User: The target is the small subunit of a bacterial nitrite reductase (NADH), and the binder is a nanobody. Where do they meet?

Target sequence: MSWITVCKLDDIVPNTGVCALVGGRQVAVFRLDDDSVYAMSNHDPYSRANVLSRGIVGDLKGELVVASPVYKQHFSLVSGQCLEDPQVRVAVYPARVDGDVVMVEA

Starting nanobody: EVQLVESGGGVVQPGGSLRLSCAASGFDLYLYEMYWYRQAAGIERELIASISYRGRTEYADSVKGRFTISRDNSENTMYLQMNSLRAEDTGLYYCVKENVVLNPDPDDDDNDHWGQGTLVTVSS

A model of the two together, with the target as the first chain:
């Protein structure tokens, strides 16, 4: 696993995500209003599609989440755990902003 | 379109020096991890040097202390300074860009981008 430059921070609209294909993996990368960034697998286990980067970012009961665009399950941006079904989680990856670029350890 | 054009190869005697260049176009070189690979006849390609976004460099043991990777961001060009050359350094030297595809289509892949190579021959 290594740190990889995904894009410039300004390539991600605040409160949205993009998908990066790197090393054969699709990684969803989200930018919040405070310019913090989060990364997870783009694969939604319920729809079995690579769609999580298109989900809606929000706060649900104090947890930062993304809601799947298909079936609306909520995944924690921090842990990847599905809030509706705690036995389900998606992989998360370390992410940070370094200067003006977004980096992910994947 | 991403393009990588290597130059600076040639014939040199053992103990000599060469400086290879990789001119990049279609992207900002400093945003990506960049590599030099070499390939001797009949052998698999060998990663010999890398430079990261932060400028951190790493080297294969076979070249450490003799080769230096660097870049000039204003010229969008990466370099490999090769000193104390040996016969075993003979080979085709490639400039390689790490690839990340943003918002990929289903048929996209993330294969790294490779130049065509520049030949280095170290002979007595």
């Amino acid at each position: 696993m290594s740190w990889i430059t995904v894009c410039k921070l300004d390539d991600i609209v605040p409160n949205t995500g993009v998908c990066a294909l790197v090393g054969g993996r699709q990684v969803a990368v989200f930018r919040l209003d405070d310019d913090s960034v989060y990364a997870m697998s783009n694969h939604d286990p319920y729809s079995r599609a690579n769609v999580l980067s298109r989900g809606i970012v929000g706060d649900l009961k104090g947890e930062l989440v993304v809601a799947s665009p298909v079936y609306k399950q909520h995944f924690s941006l921090v842990s990847g755990q599905c809030l509706e079904d705690p036995q389900v989680r998606v992989a998360v990856y370390p992410a940070r902003v370094d200067g003006d670029v977004v980096m992910v350890e994947a | 379109e991403v393009q990588l054009v290597e130059s600076g190869g040639g014939v040199v005697q053992p103990g000599g020096s060469l400086r290879l260049s990789c001119a990049a176009s279609g992207f900002d070189l400093y945003l990506y991890e960049m590599y030099w690979y070499r390939q001797a006849a009949g052998i698999e390609r060998e990663l010999i040097a890398s430079i990261s976004y932060r400028g951190r460099t790493e080297y294969a043991d076979s070249v450490k202390g003799r080769f230096t990777i660097s870049r000039d961001n204003s010229e969008n060009t990466m370099y490999l300074q090769m000193n104390s050359l040996r016969a075993e350094d003979t080979g085709l030297y490639y400039c390689v860009k790490e690839n990340v595809v943003l918002n990929p289509d289903p048929d996209d892949d993330d294969n790294d981008h490779w130049g065509q190579g520049t030949l280095v021959t170290v002979s007595s």

Expert: The site is mostly strands and loops, covering target I4 to K8, V18 to G24, Q26 and D98 to V101, plus D11 in a helix. All structures and outcomes here are computed, and none is confirmed by experiment. Numbering is sequential along each chain, with no antibody scheme. Each nanobody mutant is compared with the parent, the best design so far.

User: What do V100T and D110K do in CDR3?

Expert: They are predicted to be harmful. In the parent, V100 rests against target V22, while D110 hydrogen-bonds to the backbone of target G23 and G24. The mutant cannot be placed reliably, so its contacts are unknown and neither substitution can be singled out.

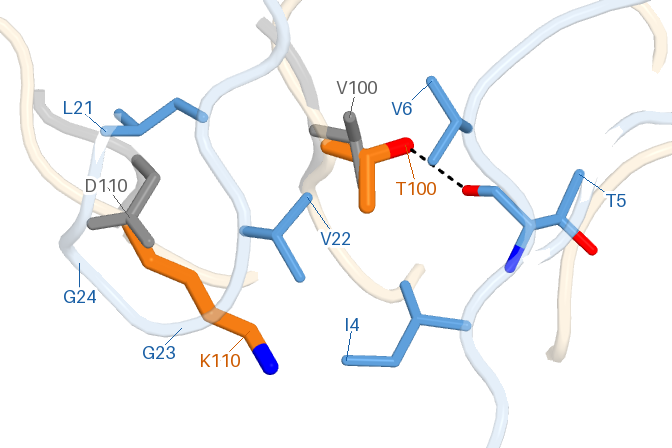
V100T and D110K near target V22, G23 and G24, with old side chains gray, new ones orange and target residues blue. Dashes in these pictures mark polar contacts in a single prediction; a bond that most other predictions lack is treated as absent in the text.

User: What about N103P, in the same loop?

Expert: The calculation disfavors it. Binder N103 touches target V18 and pairs backbone to backbone with target C19. Proline has no amide hydrogen and restricts the backbone, which could disrupt that pairing, though the mutant's pose is uncertain.

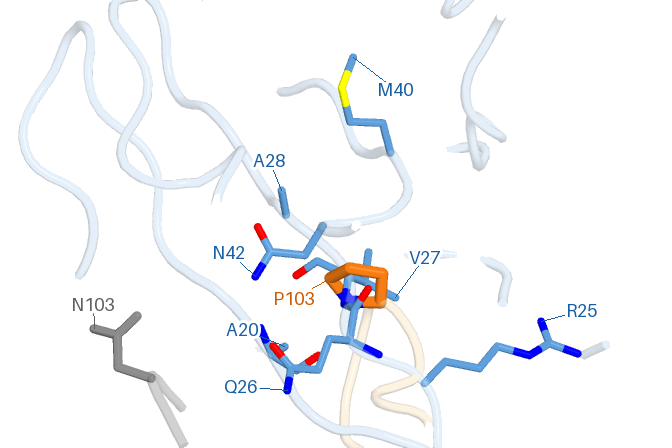
N103P overlaid on the parent's pose, with target A20, Q26 and V27.

User: And V100Q with P104L?

Expert: This mutant is less likely to bind, by the model. The parent's V100 and P104 make nonpolar contacts, the first with target V22 and the second with target C19 and L21. Added polarity or lost loop rigidity might matter, but no dependable pose shows which.

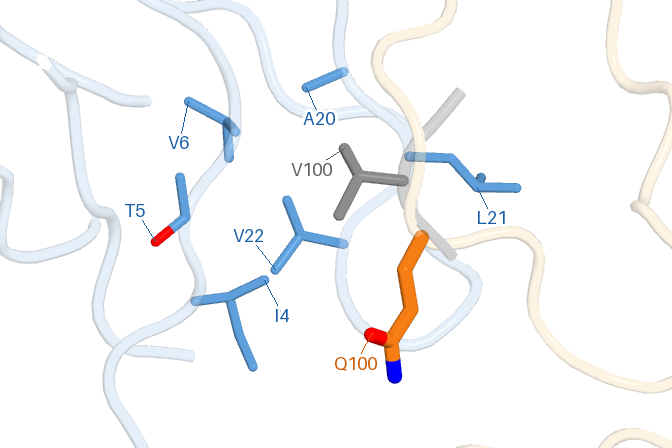
V100Q with target I4, V6 and V22.

User: How does R54D in CDR2 fare alongside L102Y in CDR3?

Expert: The pair is disfavored by the calculation. The parent's R54 forms a salt bridge with target D98, despite the like charge of target R96 nearby, and its L102 lies against target C7 and V18. Aspartate could repel target D98 and tyrosine could fit poorly, although the new contacts are unresolved.

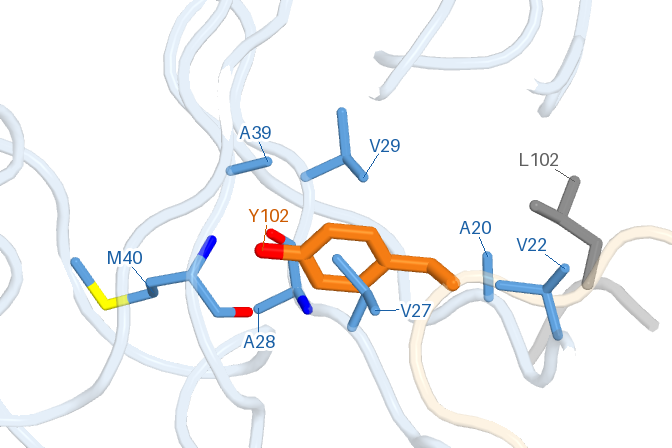
L102Y superimposed on the parent's pose, with target A20, V22 and V27.

User: What happens with N103V?

Expert: It is predicted to be harmful, and no reliable pose emerges. Valine retains the backbone hydrogen that proline lacks, yet neither can replace the asparagine side chain's hydrogen bond to the backbone of target C19. That bond may therefore matter in itself.

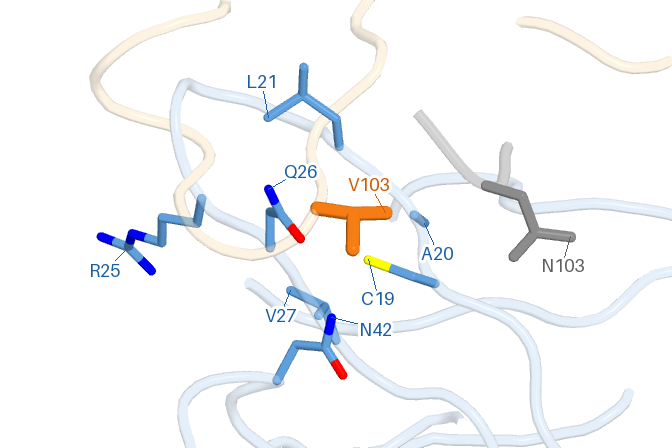
N103V laid over the parent's pose, with target C19, A20 and L21.

User: What does L31I do in CDR1?

Expert: It is favored by the calculation and becomes the parent. Isoleucine keeps leucine's backbone hydrogen bond to target T5 and adds packing against target T5, K8 and V101. Binder D28 gains a salt bridge with target K8, and binder Y30 a hydrogen bond to target D100, while binder Y53 leaves target M103. Branching closer to the backbone may seat the whole loop more snugly.

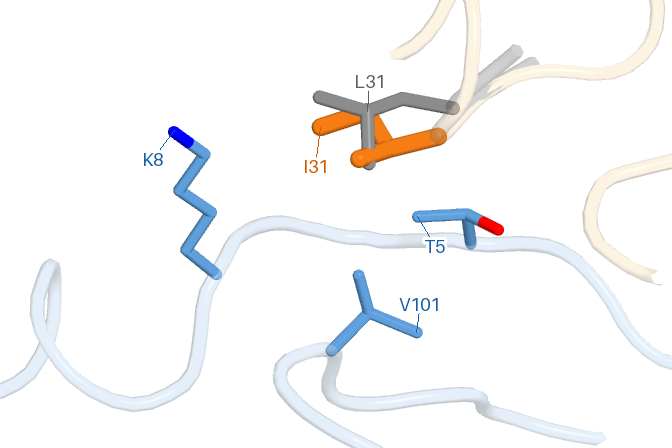
L31I with target T5, K8 and V101.

User: How about R54L with D110S?

Expert: Binding is less likely, by the model. Leucine only grazes target D98, so the salt bridge goes, as does binder Y53's packing there. Serine keeps the hydrogen bond to target G24 but drops the one to target G23. Either polar loss could be responsible.

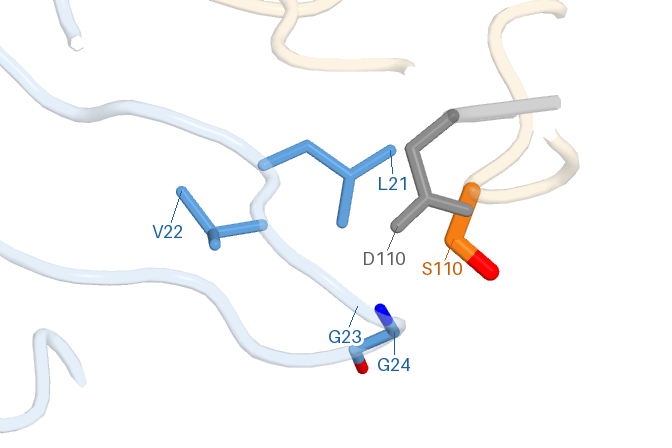
D110S beside target L21, G23 and G24.

User: And L102N alone?

Expert: It is predicted to be very harmful. The parent's leucine covers target C7 and V18, whereas the mutant has no trustworthy placement. Asparagine is similar in size but polar, suggesting that this patch needs a hydrophobic partner.

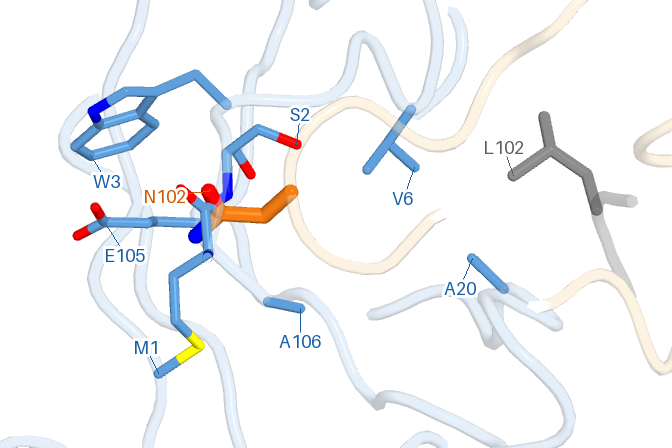
L102N overlaid on the parent's pose, with target W3, V6 and A20.

User: What about E98W, at the start of CDR3?

Expert: The calculation strongly disfavors it. Binder E98 only brushes target I4, so lost contact explains little. Tryptophan may be too bulky for the base of the loop, but the mutant's pose is too uncertain to tell.

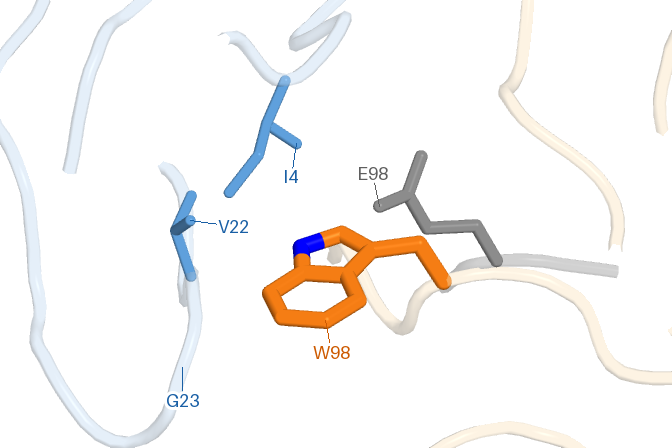
E98W with target I4, V22 and G23.

User: What do G55A and R56I do in CDR2?

Expert: Together they are predicted to be helpful, and both are carried forward. Neither position touches the target consistently, before or after. Elsewhere, binder E98 settles against target I4 and binder L102 reaches target D11, while binder D110 loses target L21 and its bond to target G24. These shifts do not clearly explain the gain, which may come indirectly from loop shape.

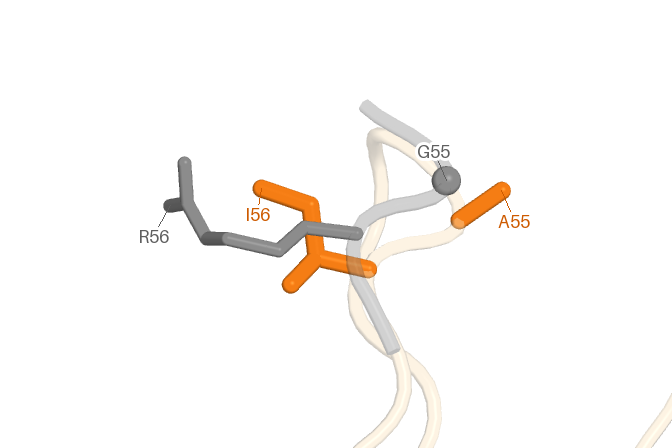
G55A and R56I, with no target residue near enough to draw.

User: And A55G combined with N99K in CDR3?

Expert: This mutant is less likely to bind, by the model. The parent's N99 makes a backbone hydrogen bond with target G23, whereas lysine merely skims target L21 to G23. Binder L102 also loses target D11. Position 55 still makes no steady contact, but its reversion could contribute.

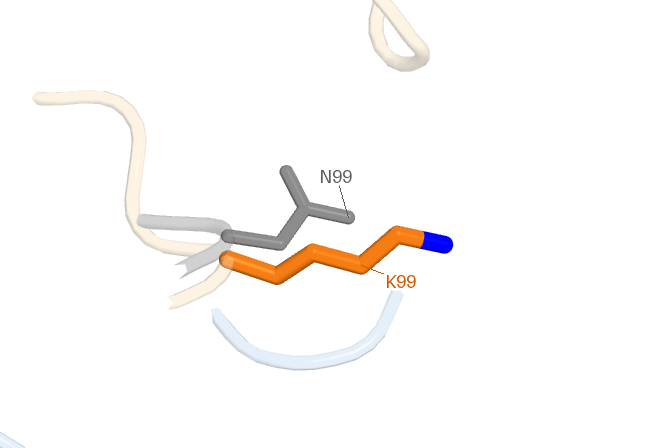
N99K, with no target residue within drawing range.

User: What does E98I do?

Expert: It is predicted to be harmless but no real improvement, so the parent stays. Glutamate's packing against target I4 fades to a light touch with isoleucine. Neither that contact nor the negative charge seems essential.

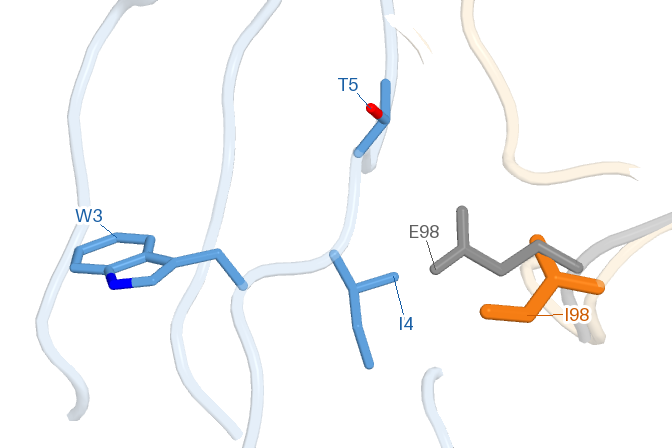
E98I beside target W3, I4 and T5.

User: How do Y32S in CDR1 and R54H fare together?

Expert: They are strongly disfavored by the calculation. Binder Y32 lies against target T5 and V6 and hydrogen-bonds to the latter's backbone; the much shorter serine loses all of this. Histidine trades the salt bridge with target D98 for a hydrogen bond and packing. Despite some new CDR3 contacts, binder I31 loses packing on target T5, and binder L102 on target D11 and V18. The two substitutions' effects cannot be separated.

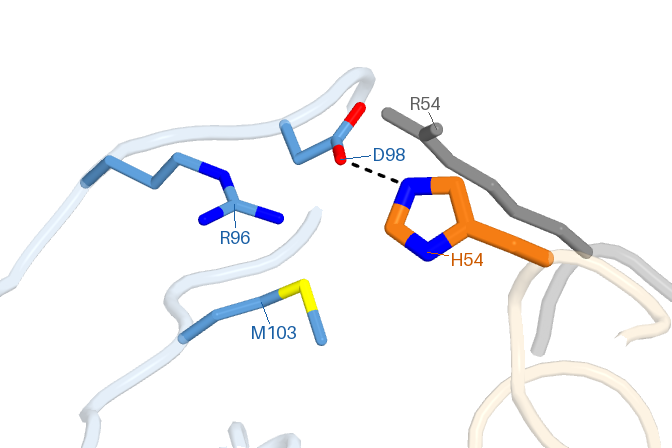
R54H with target R96, D98 and M103.

User: What about E98Q with N99G?

Expert: This mutant is more likely to bind, by the model, and becomes the parent. Its direct contacts actually thin out: glutamine only grazes target I4, and glycine gives up the backbone bond with target G23. However, binder D110 regains target L21 and hydrogen bonds to the backbone of target G23 and G24. Glycine's flexibility might let CDR3 settle differently, though glutamine could also contribute.

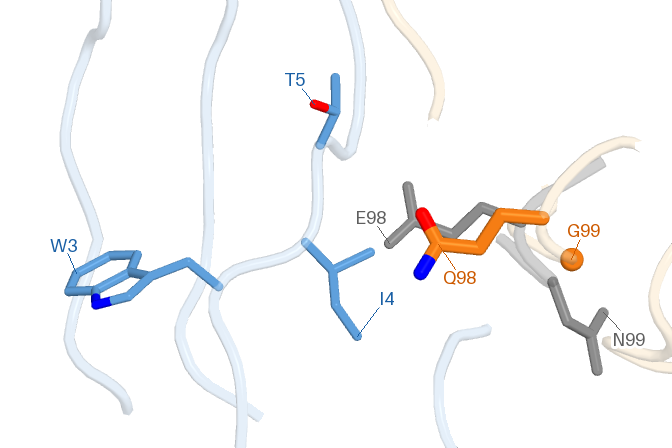
E98Q and N99G with target W3, I4 and T5.

User: And D108Y with D110S, further along CDR3?

Expert: The pair is predicted to be very harmful. Tyrosine at 108, like aspartate, hardly reaches target L21. Serine at 110 again holds the bond to target G24 and loses the one to target G23. That loss may contribute, but the contacts do not fully explain so large an effect.

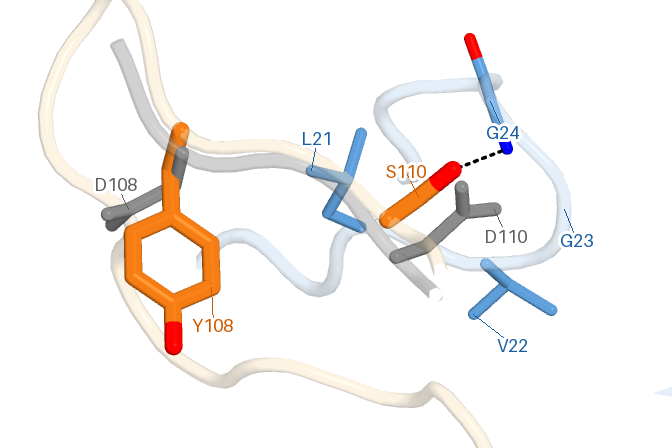
D108Y and D110S near target L21, G23 and G24.

User: What happens with Y32I and L102F?

Expert: Binding becomes far less likely, by the model. Isoleucine loses tyrosine's hydrogen bond to target V6 and scarcely meets target T5. Phenylalanine keeps target C7 and V18 and adds target D11, and binder P104 gains packing too. Meanwhile, binder Y53 loses packing on target D98 and a bond to target D100's backbone, and binder V100 leaves target V6. The extra packing apparently cannot offset these losses.

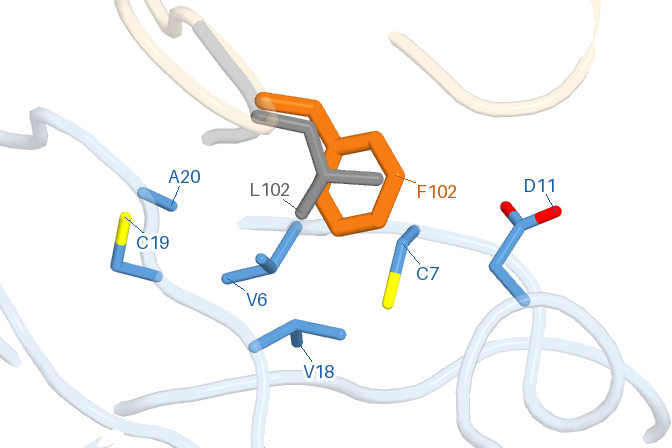
L102F among target C7, D11 and V18.

User: How about D108I with D110H?

Expert: The calculation disfavors them. Isoleucine loses position 108's faint contact with target L21. Histidine still leans on that leucine but lacks aspartate's bonds to target G23 and G24. A carboxylate probably suits this glycine backbone better, although the change at 108 may also count.

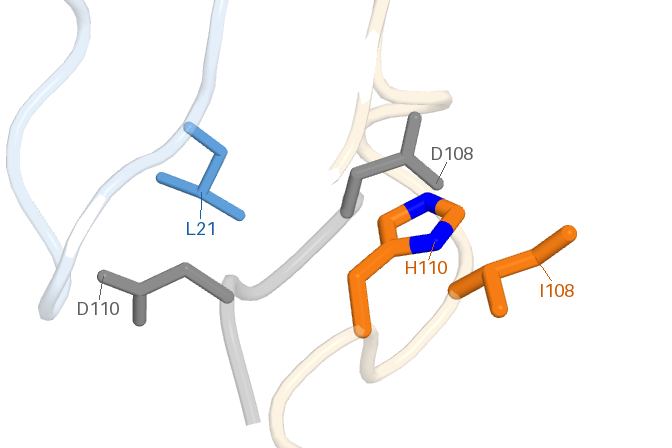
D108I and D110H beside target L21, with the parent overlaid on the mutant's pose.

User: What does I31L do in this parent?

Expert: It is predicted to be very harmful. Leucine keeps the backbone bond to target T5 and contact with target K8, but loses packing against target T5, C7 and V101. Binder D28 and Y30 stop packing against target K8, and Y30 loses its hydrogen bond to target D100. New contacts from binder Y53 and Q98 do not compensate. Since leucine and isoleucine are isomers, shape is the likely cause.

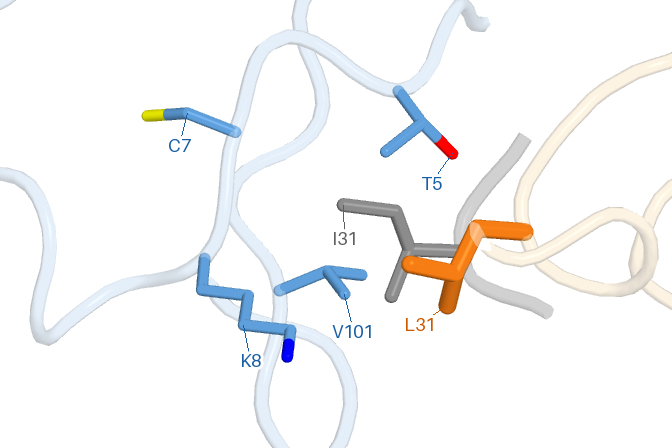
I31L with target T5, C7, K8 and V101.

User: Which design is best overall, and what does this target want?

Expert: The best carries L31I, G55A, R56I, E98Q and N99G. By the model, it is far more likely to bind than the starting nanobody, and its interface is predicted with confidence.

Its sequence is: EVQLVESGGGVVQPGGSLRLSCAASGFDLYIYEMYWYRQAAGIERELIASISYRAITEYADSVKGRFTISRDNSENTMYLQMNSLRAEDTGLYYCVKQGVVLNPDPDDDDNDHWGQGTLVTVSS

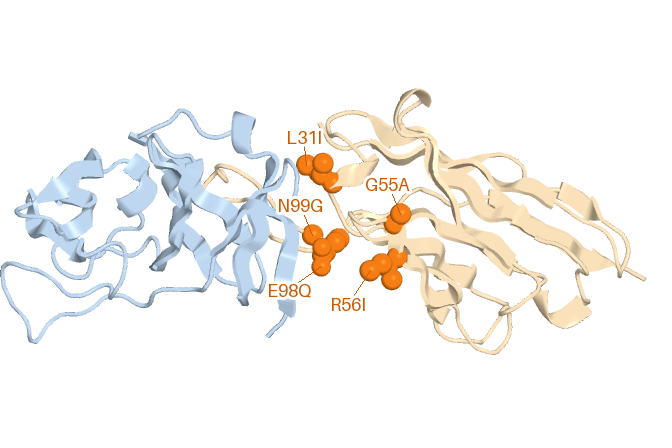
The final complex, with the target pale blue, the binder pale orange and side chains that differ from the start as orange spheres.

In CDR1, the predictions favor isoleucine at 31, fitted against target T5, C7, K8 and V101. Around it, binder D28 pairs with target K8, and tyrosines at 30 and 32 hydrogen-bond to target D100 and V6. In CDR2, they favor keeping Y53 and the positively charged R54 facing target D98.

In CDR3, they favor backbone pairing of binder V101 and N103 with target L21 and C19, asparagine's extra hydrogen bond at 103, and nonpolar packing from binder V100, L102 and P104. Aspartate at 110 appears to suit the backbone of target G23 and G24. The binder pairs A55 with I56 and Q98 with G99 are favored despite little direct contact.

The clearest things to avoid, by these predictions, are leucine at 31, tryptophan at 98, asparagine at 102, and proline or valine at 103. Replacing binder Y32, R54, V100, P104, D108 or D110 also looks unfavorable, though that evidence comes only from paired substitutions.